The target is pyruvate ferredoxin/flavodoxin oxidoreductase from Dethiosulfovibrio.

Target sequence: MQIVIVGVGGQGILFSSKVLGEIALRRGEKVIGSEVHGMSQRGGSVISHFKSGDHFGPLVQSGDADVLLAFDTDEAIGNVSFLRSGGTLIVNCDDPARFETGTMGEYLRDKDIKVLSVDGYGILREKMGGRFLFLNVMILGALVASDSSGISMEDMASAVMDLSPERFRDDNIKALKLGFKR

Starting minibinder: MRRADGFAYAAELVLQDEDGNVIERPRSEARDLEEAVAGLARLLRRLSPEERERLRKVSIRPLKNVYVLEPEQ

In silico complex, binder last:
């Protein structure tokens, strides 16, 4: 399994890769991964590379990702080239037309990429008091719902529960369930 | 979790279409800057004439939080 996670600093990208890594280790799979940071002034781009199974090197090659997990819409747009044909984009986005129209929409359809847009900030505002800290786990819930990773809800919830700091555990499980439902 | 030894950099090309969409990001991992420069040269050499016309950025970036994790045996 090859997953690329994109966003900006502070969006919990490292925790997300740790959760995915723990699940893979529990399955008896090797894991290799890394992060590449942009040169933006503040809260710059972060690209996390995650590989589970029989893979070599800490970078996901262009066109090799099974899944692109995007915590930020603009970061998704700049990184769709990681996705293989038939891959899945899961993106925090309140405007699905960004991925359905224009040359972006043509590109994604041409590569048979499935897109799952989740209005993560809208849901967090409505259901979790606007606490955007929980966006990353919500997107992991959407990953389970997409059935693109082969990760069950039971395995995801167990890893999130075990890795969450005690003060965030209940909220992370709530966010996970909200992401799954959407 | 065990850290991956030795890998510290990514050499990267960015290819864009006429609308500015990134269509490909050829990459090579490296242990140091000298190896990253060699990897970059290798990536450039492999570009087709069409791909060369789409090339917009050439970079070397540091890798962070590099991991190699193995299940307990």
């Amino acid at each position: 399994m090859q997953i690329v996670i994109v966003g900006v600093g502070g969006q919990g990208i490292l925790f997300s890769s740790k959760v995915l890594g723990e699940i893979a280790l529990r399955r008896g799979e090797k894991v290799i991964g890394s992060e590449v940071h942009g040169m933006s002034q503040r809260g710059g781009s972060v690209i996390s590379h995650f590989k589970s199974g029989d893979h070599f090197g800490p970078l996901v090659q262009s066109g090799d990702a099974d899944v692109l997990l995007a915590f930020d819409t603009d970061e998704a747009i700049g990184n769709v080239s990681f996705l293989r044909s038939g891959g899945t984009l899961i993106v925090n986005c309140d405007d699905p037309a960004r991925f359905e129209t224009g040359t972006m929409g043509e590109y994604l359809r041409d590569k048979d990429i499935k897109v799952l847009s989740v209005d993560g900030y809208g849901i967090l505002r409505e259901k979790m008091g606007g606490r955007f800290l929980f966006l990353n786990v919500m997107i992991l819930g959407a990953l389970v719902a997409s059935d693109s990773s082969g990760i069950s809800m039971e395995d995801m919830a167990s890893a999130v529960m075990d890795l969450s700091p005690e003060r965030f555990r209940d909220d992370n499980i709530k966010a996970l369930k909200l992401g799954f439902k959407r | 979790m065990r850290r991956a030894d030795g890998f510290a950099y990514a050499a990267e090309l960015v290819l864009q279409d006429e609308d500015g969409n990134v269509i490909e990001r050829p990459r090579s991992e490296a242990r140091d800057l000298e190896e990253a420069v060699a990897g970059l040269a290798r990536l450039l050499r492999r570009l087709s004439p069409e791909e060369r016309e789409r090339l917009r950025k050439v970079s070397i970036r540091p890798l962070k939080n590099v991991y190699v994790l193995e299940p307990e045996q």

All structures and binding effects described here were predicted by computation, and none was measured experimentally.

## Mutant 1: K64Q

K64Q left predicted affinity about level with the starting design, the first incumbent. In a binder loop, Lys64 had made a backbone hydrogen bond with the target's Glu35 and rested against His37. Glutamine kept both contacts and added a hydrogen bond to His37, while the binder's Arg61 picked up the target's Met39. These additions brought no clear benefit, and lysine stayed.

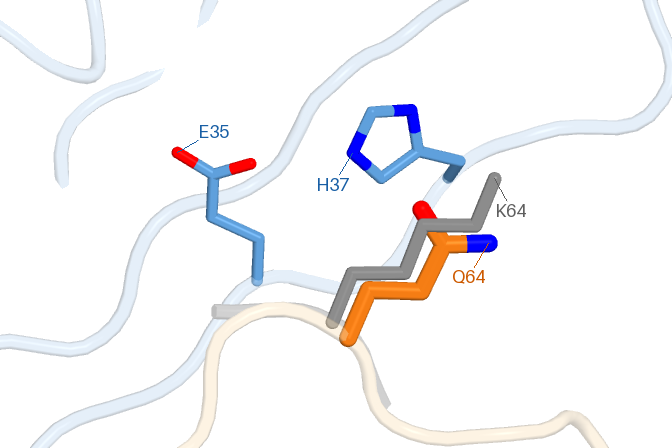
K64Q beside target Glu35 and His37, with the old side chain in gray, the new one in orange and target residues in blue. Each close-up shows one of several predicted models, with close polar atoms joined by dashes; the text goes by what most predictions agree on, which may be fewer bonds.

## Mutant 2: L63R

With L63R, predicted binding was weaker. The binder's loop residue Leu63 had lain against the target's Leu59, and the arginine mutant could not be placed reliably. A long, charged side chain probably made a poor partner for that nonpolar patch.

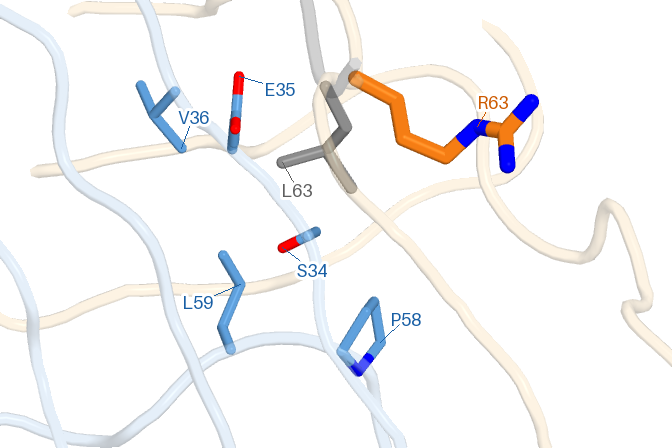
L63R laid onto the earlier design's pose, near target Ser34, Glu35, Val36, Pro58 and Leu59.

## Mutant 3: Y67E

Y67E was computed to be roughly neutral and was not kept. Tyr67, in the binder's fourth strand, had paired backbone to backbone with the target's Gly33. Such a bond needs no particular side chain, which may explain the tolerance, although the mutant's position on the target was uncertain.

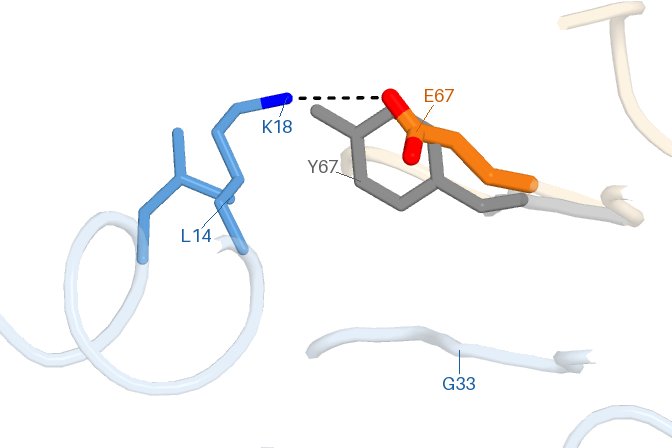
Y67E near target Leu14, Lys18 and Gly33.

## Mutant 4: F7Y, R61L, L69Q

Together, F7Y, R61L and L69Q came out ahead in the prediction and became the incumbent. The binder's loop residue Tyr7 touched the target's Pro58 but lost the contact phenylalanine had made with Phe56. On the third strand, Leu61 took over arginine's contact with target Val36. On the fourth, Gln69 kept leucine's contact with target Leu25 and its backbone bond to Val31, but no longer packed against that valine.

Leucine is a natural nonpolar partner for Val36, so R61L may have helped, but no mutation here was tested alone.

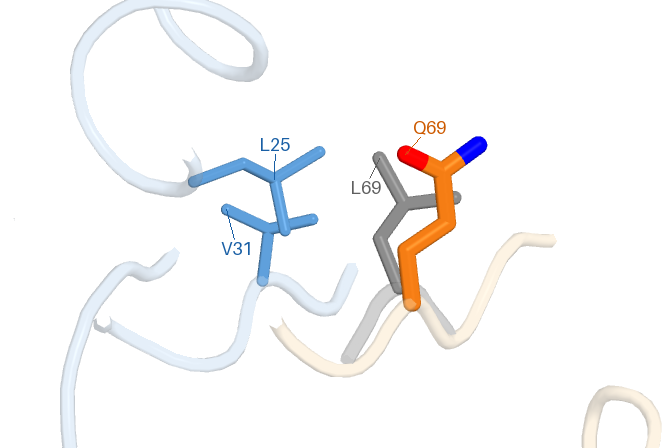
L69Q beside target Leu25 and Val31.

## Mutant 5: A10L, E24R, K64E

Predicted affinity fell with A10L, E24R and K64E, and no dependable pose emerged. The binder's Ala10 had grazed the target's Leu59, and Glu24 had skimmed Ser62 and Ser81. K64E put a negative charge near target Glu35, so repulsion was plausible, but the bulkier residue at 10 or the charge reversal at 24 could also have been responsible.

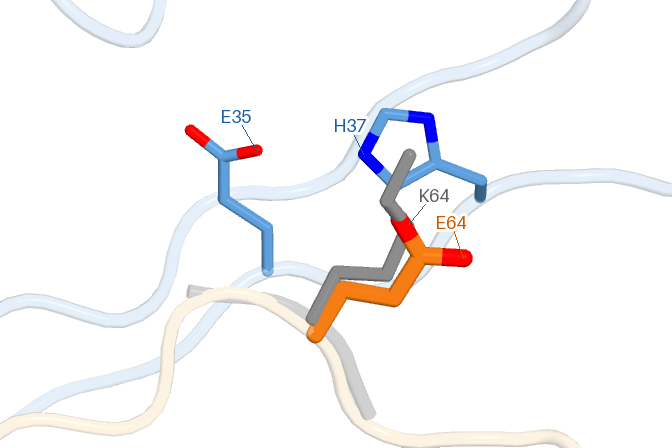
K64E near target Glu35 and His37.

## Mutant 6: Y7L, V22W, Q69I

The combination of Y7L, V22W and Q69I was computed to be unfavorable. It altered the binder residues touching the target's Pro58, Gly78 and Leu25, respectively. Tryptophan may have been too large where the loop residue Val22 had met Gly78, but without a trustworthy model of the complex the cause remained open.

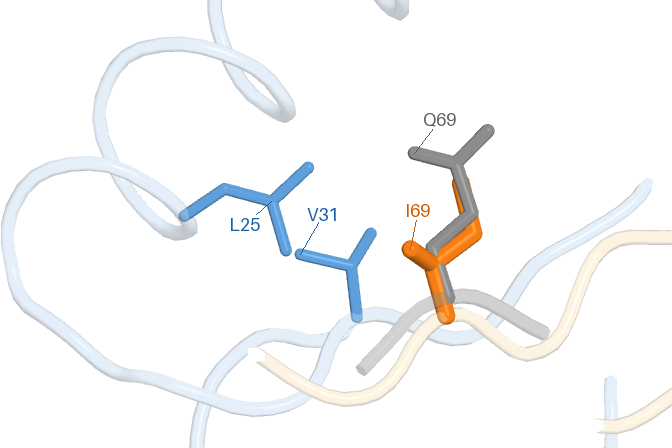
Q69I near target Leu25 and Val31.

## Mutant 7: E24S, E29K, P71N

E24S, E29K and P71N came out far behind in the prediction, with no settled binding position. Glu29, on the binder's second strand, had lain along the target's Gly57, Pro58 and Leu59 and hydrogen-bonded to the Leu59 backbone. Lysine's side chain cannot accept such a bond. The mutant also replaced Pro71, which had leaned on target Gly28 and Glu29, and shortened the lightly engaged residue 24, so the loss could not be pinned on one change.

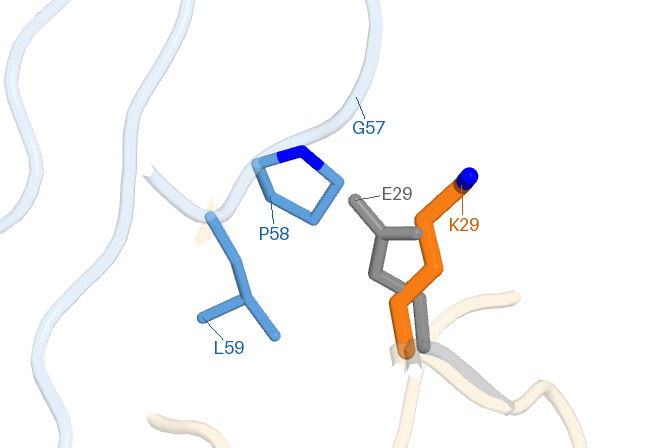
E29K near target Gly57, Pro58 and Leu59.

## Mutant 8: E24H, Y67Q, Q69L

Predicted binding hardly changed with E24H, Y67Q and Q69L, and the incumbent stayed. The binder's His24 gained a hydrogen bond to the target's Ser62, and Leu69 recovered its packing on Val31. Meanwhile, Gln67 lost tyrosine's packing across target Val31, Ile32 and Gly33, and the binder's Val68 lost touch with Ile32. Gains and losses may have cancelled, or the surviving backbone bonds at 67 and 69 may have mattered more than the side chains.

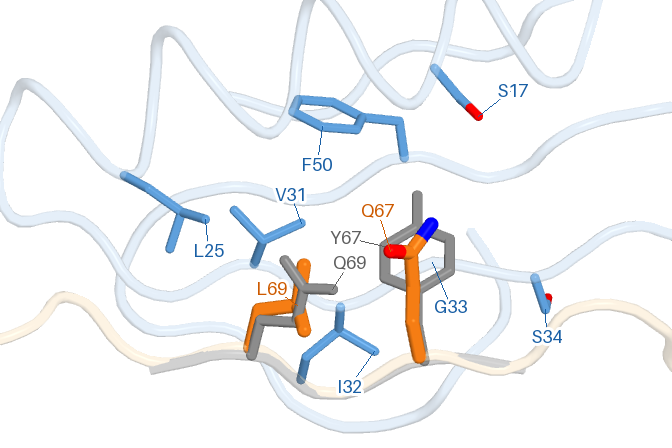
Y67Q and Q69L with target Ser17, Leu25, Val31, Ile32, Gly33, Ser34 and Phe50.

## Mutant 9: I23W, S59I, Q69F

I23W, S59I and Q69F lowered predicted affinity and left the pose in doubt. The binder's Ile23 had only brushed the target's Ser81 and Tyr107, Ser59 had made no lasting contact, and Gln69 had sat against target Leu25. Each replacement was bulkier, so crowding at the interface or within the binder was one possible cause.

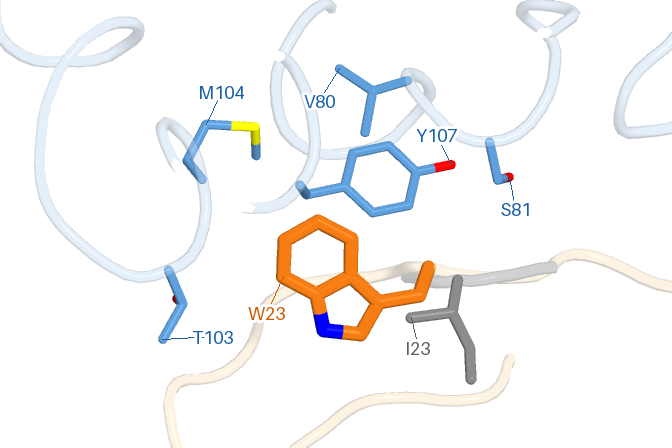
I23W near target Val80, Ser81, Thr103, Met104 and Tyr107.

## Mutant 10: E29H, I60W, E70D

For E29H, I60W and E70D, predicted binding was much weaker, and the complex could not be modelled with confidence. Histidine replaced the glutamate that had fitted along target residues 57 to 59, and aspartate shortened the side chain touching target Lys30. The binder's Ile60 had no stable target contact, though tryptophan there might have disturbed the fold. Position 29 was again a suspect.

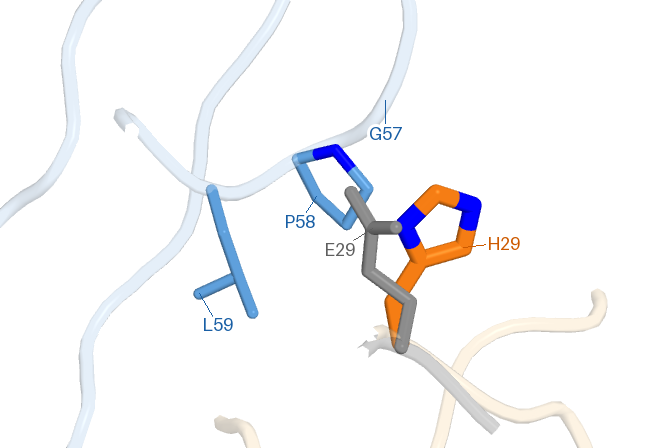
E29H near target Gly57, Pro58 and Leu59.

## Mutant 11: D19F, E29L, L61P

A steep fall in predicted affinity followed D19F, E29L and L61P, again without a reliable pose. Phenylalanine replaced the binder aspartate next to the target's Thr103, and leucine at 29 could not hydrogen-bond to the Leu59 backbone through its side chain. Proline, which lacks a backbone NH, may also have disrupted the strand facing target Val36.

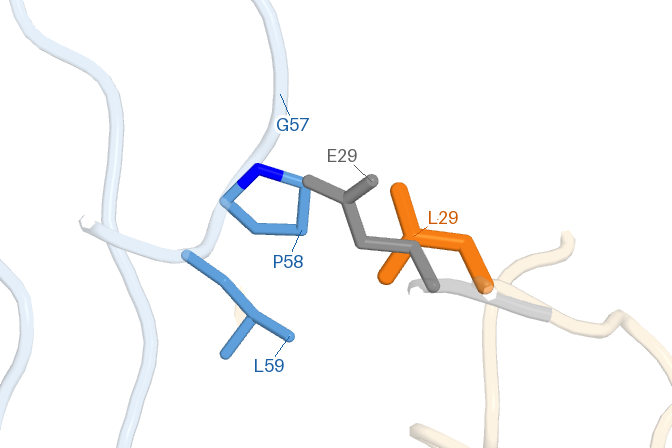
E29L near target Gly57, Pro58 and Leu59.

## Mutant 12: R27A

R27A was computed to be strongly favorable and became the incumbent. Arg27, on the binder's second strand, had hydrogen-bonded to the target's His49 and pressed against Leu59 and Phe82. Alanine only lightly touched Leu59 and Gln61, and the binder's Glu29 lost its hydrogen bond to the Leu59 backbone.

The contacts alone did not explain this gain. Fitting a large, charged group into a partly nonpolar site may have cost more than its interactions repaid.

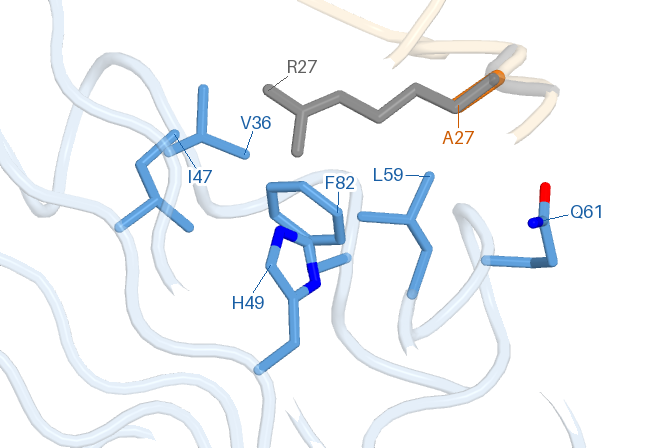
R27A with target Val36, Ile47, His49, Leu59, Gln61 and Phe82.

## Mutant 13: E24D, E51D, Q73E

With E24D, E51D and Q73E, predicted affinity held steady, and none was carried forward. The shorter Asp24 formed a hydrogen bond to the target's Ser62, which glutamate had merely skimmed. Binder positions 51 and 73 made no consistent target contact before or after. As with His24, a new bond to Ser62 came without a clear gain.

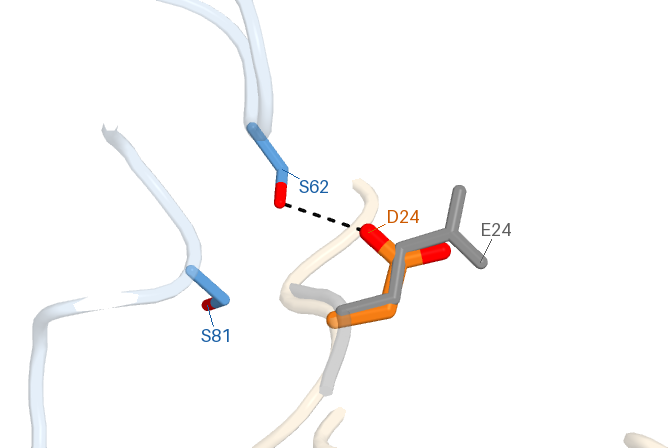
E24D beside target Ser62 and Ser81.

## Mutant 14: V14I, N21L, E24D

Predicted affinity rose with V14I, N21L and E24D, making this mutant the incumbent. In a binder loop, Leu21 traded asparagine's hydrogen bond to the target's Thr103 for packing against Tyr107. Asp24 again bonded to target Ser62, while position 14 stayed off the interface. Elsewhere in the binder, Glu29 regained its bond to the Leu59 backbone and Asp19 stopped packing on Thr103.

Since E24D had already appeared in a neutral mutant, leucine against the aromatic ring was the likeliest contributor, though it was not isolated.

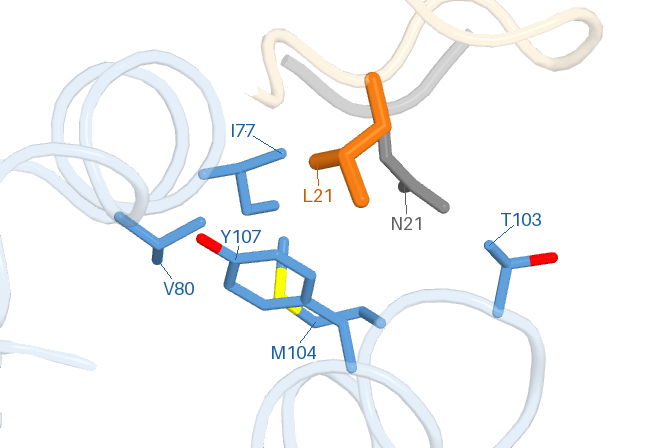
N21L with target Ile77, Val80, Thr103, Met104 and Tyr107.

## Mutant 15: E29P

E29P alone made predicted binding far weaker. Proline still touched the target's Pro58 and Leu59 but lost the Gly57 contact and the hydrogen bond to Leu59. The binder's Arg25 also lost its bonds to target Ser62 and Gly78, and Asp24 now bonded to Ser62 through its backbone instead.

The R27A mutant had fared well without the Leu59 bond, so that loss was probably not the whole explanation. Proline may have distorted the strand and shifted the preceding loop.

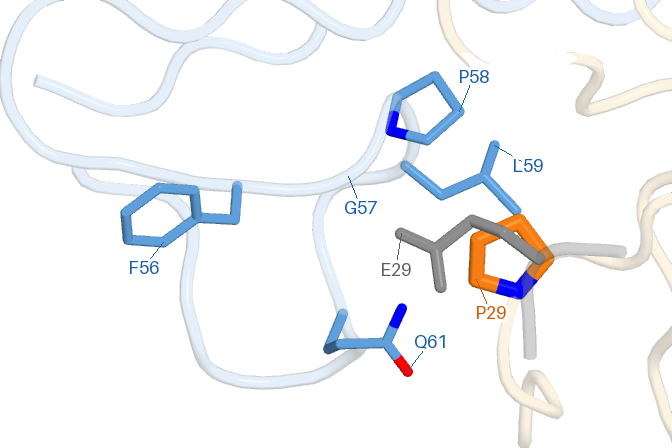
E29P with target Phe56, Gly57, Pro58, Leu59 and Gln61.

## Mutant 16: E29P, D32S, R46A

Combining E29P with D32S and R46A also came out well behind in the prediction, this time with an uncertain pose. Neither the binder's loop residue Asp32 nor its helical Arg46 had been in regular contact with the target. Replacing them did not rescue the proline, which probably accounted for the loss.

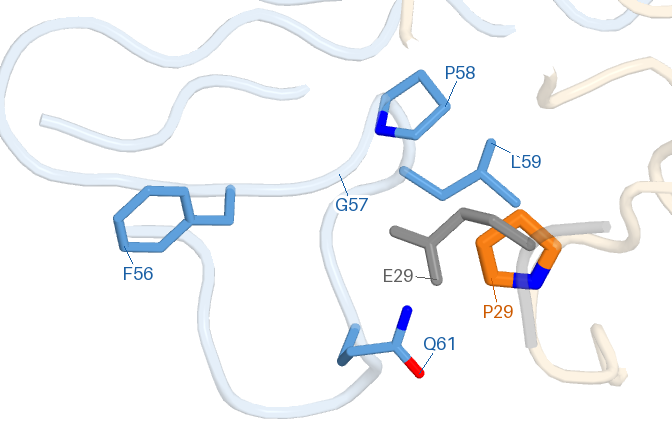
E29P near target Phe56, Gly57, Pro58, Leu59 and Gln61.

## The final design

Mutant 14 was the best overall, with a confidently modelled interface and much stronger predicted binding than the start. It carried F7Y, V14I, N21L, E24D, R27A, R61L and L69Q.

Final sequence: MRRADGYAYAAELILQDEDGLVIDRPASEARDLEEAVAGLARLLRRLSPEERERLRKVSILPLKNVYVQEPEQ

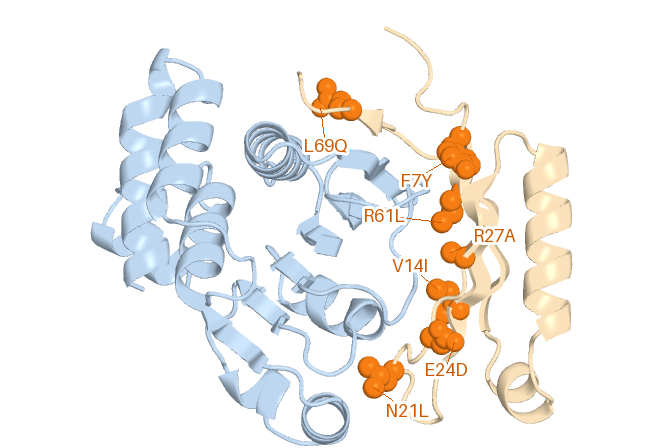
The whole final complex, with the target in pale blue, the binder in pale orange and side chains that differ from the start as orange spheres.

## What this target wants

The predictions favor a binder that pairs its backbone with the target's Val31, Gly33 and Glu35, here through positions 69, 67 and 64. Side chains along this stretch appeared fairly forgiving: lysine or glutamine served at 64, and glutamine or leucine at 69. Position 63 preferred leucine to arginine.

Near the target's Leu59, the predictions favor a small residue at binder position 27 and glutamate at 29. Alanine at 27 gave the clearest single gain, and in the final model its backbone bonded to target Gln61. Every mutant replacing Glu29 fell far behind, although only proline was tested alone.

The binder's Arg25, never varied, linked target Ser62, Gly78, Asn79 and Phe82, with polar support from Asp24 at Ser62 and Asp19 at Thr103. Leucines at 21 and 61 offered nonpolar partners to target Tyr107 and Val36, though each arrived with other mutations.

The predictions argue against arginine at 27 or 63 and proline at 29. More tentatively, they discourage tryptophan at 22, 23 or 60. Extra hydrogen bonds to the target's His37 or Ser62 did not by themselves improve predicted binding.